Interviewer: The target is a pyridoxamine 5'-phosphate oxidase family protein from Actinomycetes: MFETDDEVAALQALLDRSMAGAGPHLREIFDGARLSAHDLVERMPGMQLLTVATVSRDGRPYAGAVDGYLLHGELWFGSGTQALRTRHLRRNPAVSATWLPDAQTQLTVHGEVEIVPFAGERAAPLRQAMLDHYVPIEGPEWARFLDDLVDDDSPAFRIIADKAFAYYRAPRRP

The starting minibinder is: GAREAVIEYVERNPDNEAAVRPALLAAKYELGDDPETKAALIAAVRELSDTSVRFLYNWDGLGPTITEEDLALEEED

Co-folded model of the target and the binder:
């Protein structure tokens, strides 16, 4: 766990604000079934598959998987310059992302992306997290593979969430 | 699985730069749309590990629900 206390506190404040703004039905569902920011940081090390929803030019939702990373209390992902989701997000930064690792656990965020150059300094934590995940699996040549894939215009996406909902309820036992 | 989807996409869309770029992973510096360059790109994709192919598949959003009409909608005149 590499988040600072301030970063964990900021994520916790987002979760708290989101639940405070939720209607009674949602609050009832989440009663006794919430993950804290500390829980999320502990549960989401390294690469986590996210489903990311974006909006087409005509307002239709599209969803697809990305390799996501919880970095400094915020969700980040990269995507190719020519990917449909990149085209959507460059025109309309509205985004939602869901982490659903199993039937008991869920994090959903809603907000907008900030787009930064993937090769730039601000995306260095994302690039390092990707290397930390893939190099042990693929070998050191994977770093060159990533460099070859990414060009100067390649985006990194930081999700600036305005709502987040984190759910966990253990399976019932007889 | 994902490897076959990437290869099929390249084979069906040789002149579509948006369709070809996801498959250019191993041959990024050898960009071109001639048959020999395309064959080299496909061969490079076949050499990738399954894990790297899954990464590429997700990175470029090659899910089966995306159509040429979806891509065309995002173009501006």
């Amino acid at each position: 766990m590499f988040e600072t206390d301030d970063e964990v506190a900021a994520l916790q404040a987002l979760l708290d604000r989101s639940m405070a703004g939720a209607g009674p039905h949602l609050r009832e569902i989440f009663d006794g079934a919430r993950l804290s920011a500390h829980d999320l940081v502990e549960r989401m090390p390294g690469m986590q598959l996210l489903t990311v929803a974006t909006v087409s030019r005509d307002g239709r939702p599209y969803a697809g998987a990305v390799d996501g990373y919880l970095l400094h209390g915020e969700l980040w992902f990269g995507s190719g310059t020519q990917a449909l989701r990149t085209r959507h997000l460059r025109r309309n930064p509205a985004v939602s992302a869901t982490w659903l690792p199993d039937a008991q656990t869920q994090l959903t965020v809603h907000g907008e992306v900030e787009i930064v150059p993937f090769a730039g300094e601000r995306a260095a934590p994302l690039r390092q997290a990707m290397l930390d995940h893939y190099v042990p699996i693929e070998g050191p040549e994977w770093a060159r593979f990533l460099d070859d894939l990414v060009d100067d215009d390649s985006p990194a996406f930081r999700i600036i969430a305005d709502k987040a909902f984190a759910y966990y309820r253990a399976p019932r036992r007889p | 699985g994902a490897r076959e989807a990437v290869i099929e996409y390249v084979e069906r869309n040789p002149d579509n730069e948006a369709a070809v770029r996801p498959a250019l992973l191993a041959a990024k510096y050898e960009l071109g749309d001639d048959p020999e360059t395309k064959a080299a790109l496909i061969a490079a994709v076949r050499e990738l590990s399954d894990t790297s192919v899954r990464f590429l598949y997700n990175w470029d959003g090659l899910g089966p629900t995306i159509t040429e009409e979806d891509l065309a909608l995002e173009e501006e005149d």

Designer: Every structure and binding outcome here is a computational prediction, not a measurement.

Interviewer: What does L73E do, in the binder's fifth helix?

Designer: L73 rests against target R57 and D58, with a backbone hydrogen bond to R57. The edit is predicted to be neutral, so the parent, our best design so far, stays. Glutamate loses those contacts and sits near the like charge of D58, apparently at little cost.

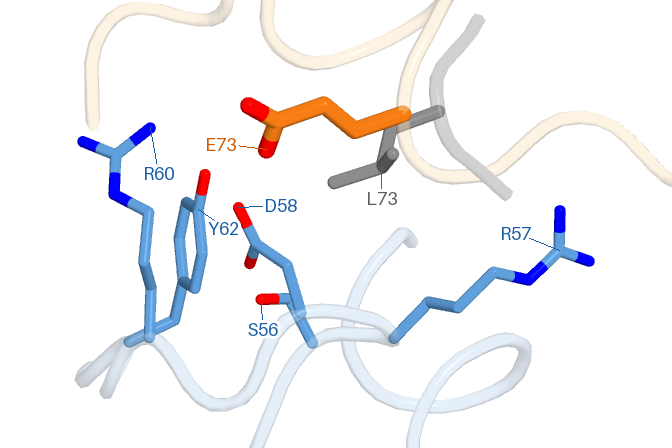
L73E beside target R57 and D58, with the old side chain gray, the new one orange and target residues blue. Here and below, any dashes link polar atoms that lie close in one sampled model; the description keeps to bonds found in a majority of the models.

Interviewer: And L71Y, in the same helix?

Designer: L71 only grazes target R87. Computed binding goes up, and this variant becomes the parent. Tyrosine lies against target L84 and R87, probably because its ring covers surface that leucine hardly reaches.

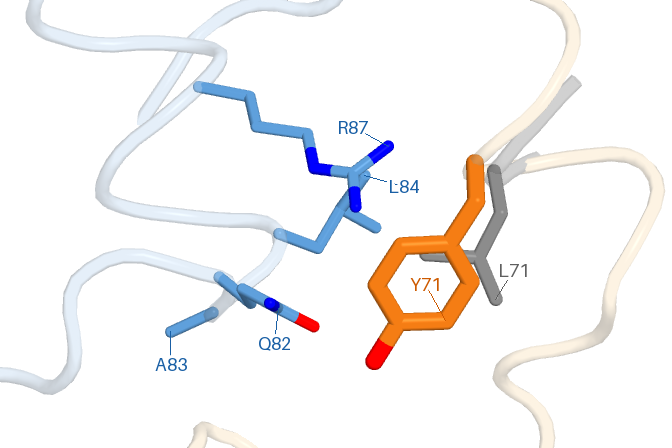
L71Y with target L84 and R87.

Interviewer: What about A2I with E4A, in the first helix?

Designer: Neither original residue has a lasting target contact. The pair is predicted to be neutral and is dropped. I2 merely brushes target D148 and L149, and A4 stays off the interface.

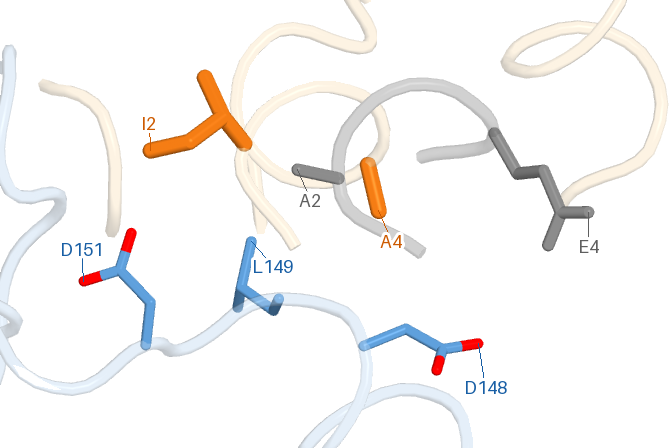
A2I and E4A, with the old binder overlaid on the new pose, and target D148, L149 and D151.

Interviewer: How about Y29N, in a loop, with D60L in the fourth helix?

Designer: In this parent Y29 has no stable contact, while D60 skims target G80 and A83. Together the edits are predicted to be beneficial, and both are kept. N29 is off the target and L60 just grazes A83, but binder P22 now meets target D148, and binder A23 meets D148 and L149. This variant alone cannot tell us which edit matters.

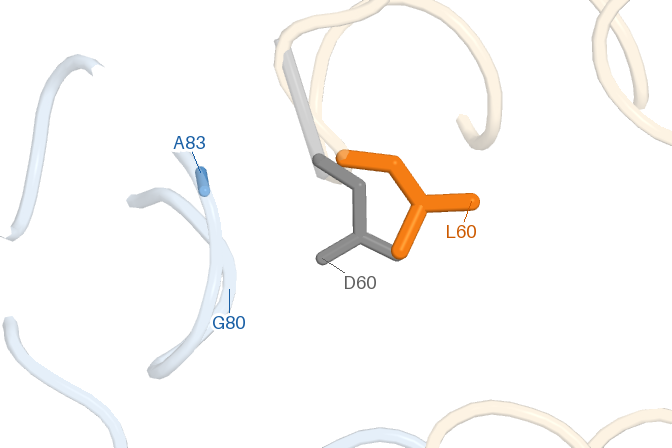
D60L with target G80 and A83.

Interviewer: What happens with F55I, in the fourth helix?

Designer: F55 nestles among target Y134, W142, F145, L146 and L149. Computed binding goes down sharply, so phenylalanine stays. Isoleucine keeps the aromatic neighbors but loses the leucines, and binder S52 loses its hydrogen bond to target E138. A shorter, branched side chain probably underfills this hydrophobic pocket.

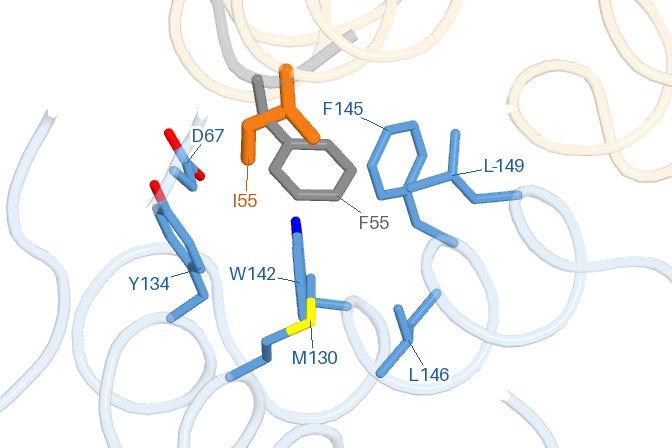
F55I among target Y134, W142, F145, L146 and L149.

Interviewer: And the loop edit S49R together with Y71S?

Designer: S49 hydrogen-bonds to target E138, and Y71 covers target L84 and R87. The combination is predicted to be neutral, leaving the parent unchanged. R49 forms a salt bridge with E138 and a hydrogen bond to the backbone of target I137, while S71 scarcely reaches R87. A gain may offset a loss, but neither edit is isolated.

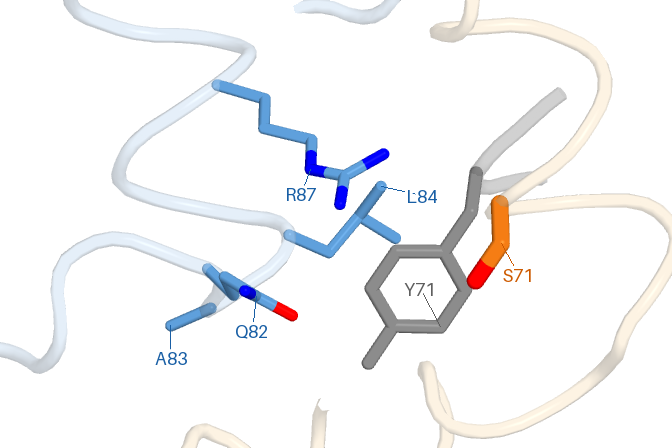
Y71S with target L84 and R87.

Interviewer: What does L60D do, restoring the starting aspartate?

Designer: L60 has only a glancing contact with target A83. The reversal is predicted to be deleterious, so leucine stays. Aspartate brushes target G80, A83 and L84, while binder A23 loses target F145, D148 and L149. This supports a contribution from D60L in the earlier pair. The faint local contacts don't explain it, though a charge here may alter how the binder sits.

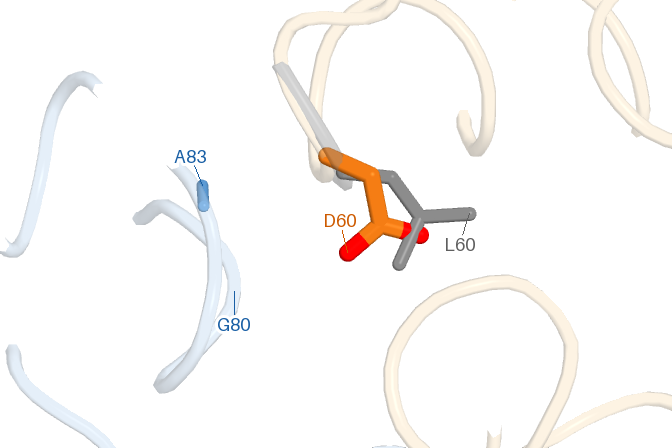
L60D with target G80 and A83.

Interviewer: How does A27S fare, in the loop after the second helix?

Designer: A27 leans on target F145. Computed binding goes up, and the edit is carried forward. Serine has no persistent target contact, and binder A26 loses target R144, so the contacts leave this gain unexplained.

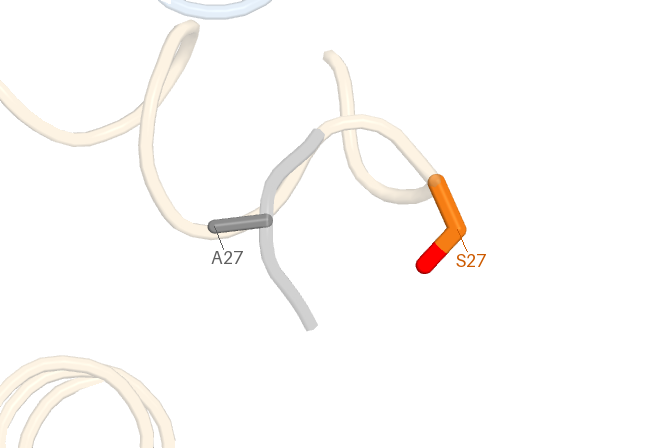
A27S, with the old binder overlaid on the new pose and no target residue near enough to draw.

Interviewer: And E75K, a charge reversal in the fifth helix?

Designer: E75 makes a salt bridge with target R87. Computed binding holds about level, and the parent stays. Lysine only skims target R57 and R87, which suggests that this bridge is dispensable.

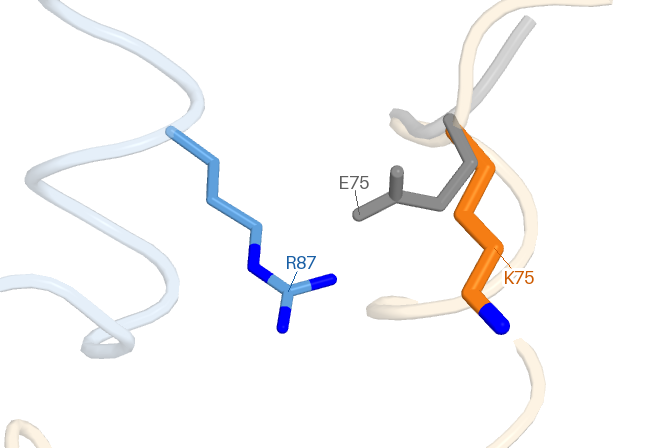
E75K with target R87.

Interviewer: What about A23V, in the second helix, combined with L60D?

Designer: A23 tucks against target F145, D148 and L149, and L60 grazes target A83. This variant is predicted to be strongly deleterious and is discarded. Valine keeps only a faint touch on F145, while D60 brushes target G80, A83 and L84. Since L60D alone costs less in an earlier parent, valine may be too bulky here, but its effect is not isolated.

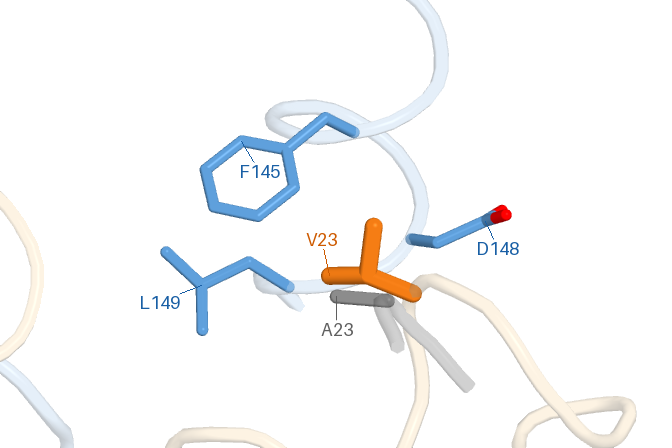
A23V with target F145, D148 and L149.

Interviewer: What comes of N58Y, in the fourth helix?

Designer: N58 touches target A65, and its backbone hydrogen-bonds to target R85. The edit is predicted to be neutral and is not kept. Tyrosine preserves both interactions and adds target L49 and V66, so broader contact need not raise computed binding.

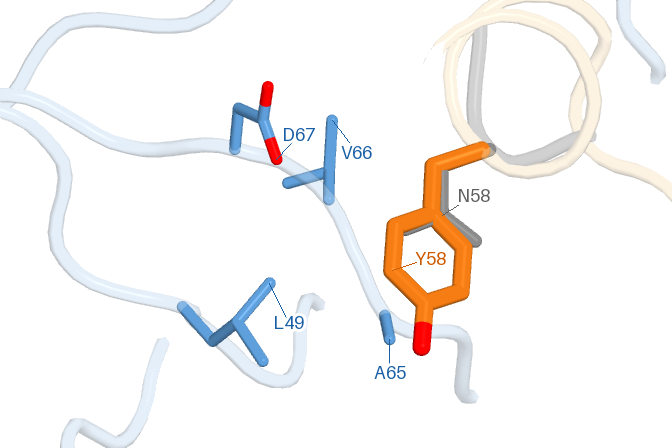
N58Y with target L49, A65 and V66.

Interviewer: And F55V?

Designer: In this parent F55 contacts target Y134, W142, F145 and L146. Computed binding goes down a long way, and the parent stays. Valine retains the aromatic partners but misses L146, and binder L56 loses target L149. Like isoleucine, it seems too small to replace the ring.

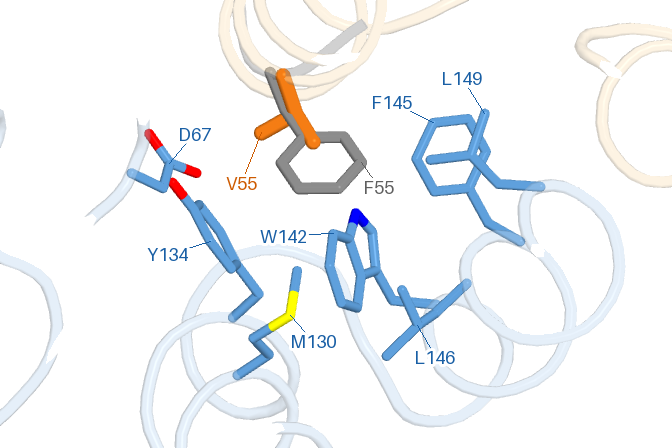
F55V among target Y134, W142, F145, L146 and L149.

Interviewer: What does P22G do, in the second helix?

Designer: P22 rests on target D148. The edit is predicted to be deleterious, so proline remains. Glycine hardly reaches D148, and neighboring binder A23 loses that contact too. Proline's ring probably supplies both contact surface and a rigidity that positions this segment.

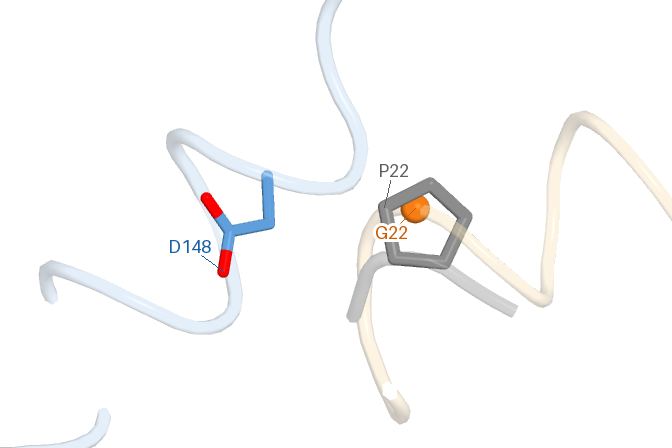
P22G with target D148.

Interviewer: How about D15E, earlier in that helix?

Designer: D15 lightly touches target Q82. The edit is predicted to be beneficial and joins the parent. Glutamate makes no lasting target contact, although binder F55 regains target L149. The effect may be indirect, as nothing local accounts for it.

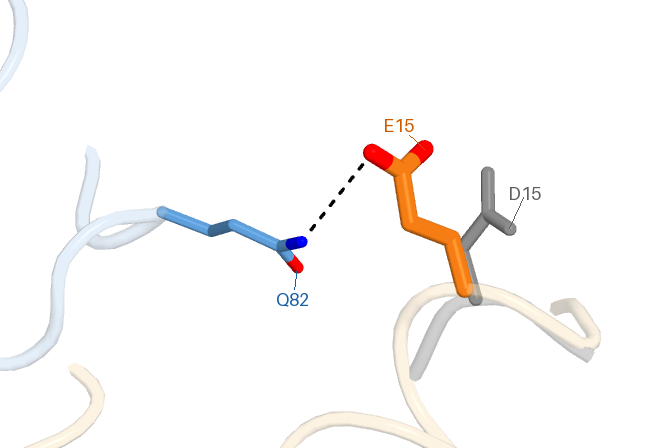
D15E with target Q82.

Interviewer: And A18E with E36D, in the second and third helices?

Designer: Neither A18 nor E36 steadily engages the target. Computed binding is essentially unchanged, and the edits are left out. Their replacements also stay off the interface, which likely explains the tolerance.

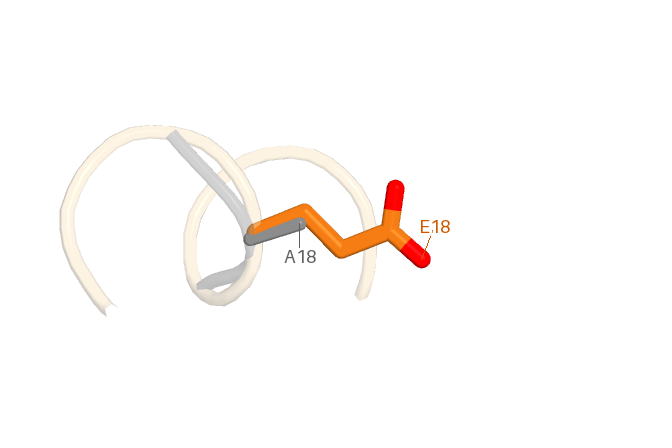
A18E, with no target residue near enough to draw.

Interviewer: What happens with S52N, in the fourth helix?

Designer: S52 hydrogen-bonds to target E138 and W142. This variant is predicted to be neutral, so serine stays. Asparagine keeps the bond to W142 and exchanges the other for packing against target E138 and F145, apparently an even trade.

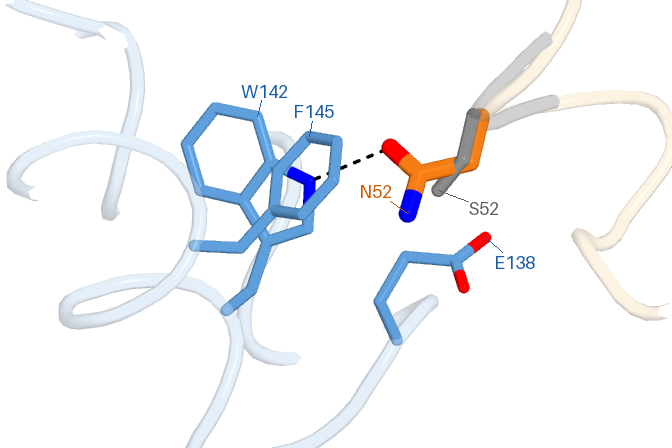
S52N with target E138, W142 and F145.

Interviewer: Which design comes out best overall?

Designer: The one carrying D15E, A27S, Y29N, D60L and L71Y. Its computed binding is far better than the start's, and its interface is predicted with confidence: GAREAVIEYVERNPENEAAVRPALLASKNELGDDPETKAALIAAVRELSDTSVRFLYNWLGLGPTITEEDYALEEED

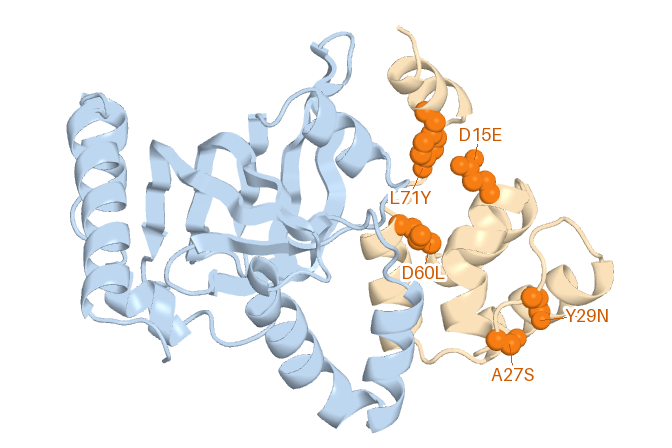
The final complex, with the target pale blue, the binder pale orange and side chains that differ from the start as orange spheres.

Interviewer: So what does this target want from a binder?

Designer: The predictions favor a large aromatic residue at binder position 55, set among target Y134, W142, F145 and L149. Nearby, binder residues 49 and 52 offer polar side chains to target E138, with 52 also bonding to W142. Binder W59 lies against target G78 to G80, F118, L149 and V150, while binder R54 and E74 form salt bridges with target D67 and R91 respectively, though no variant tests those three.

Around that core, the predictions favor proline at binder position 22, probably a small residue at 23, leucine over aspartate at 60, and tyrosine at 71 against target L84 and R87. They also prefer binder S27 and E15, for unclear reasons. The things to avoid are smaller branched side chains at 55, glycine at 22, and aspartate at 60, especially alongside valine at 23.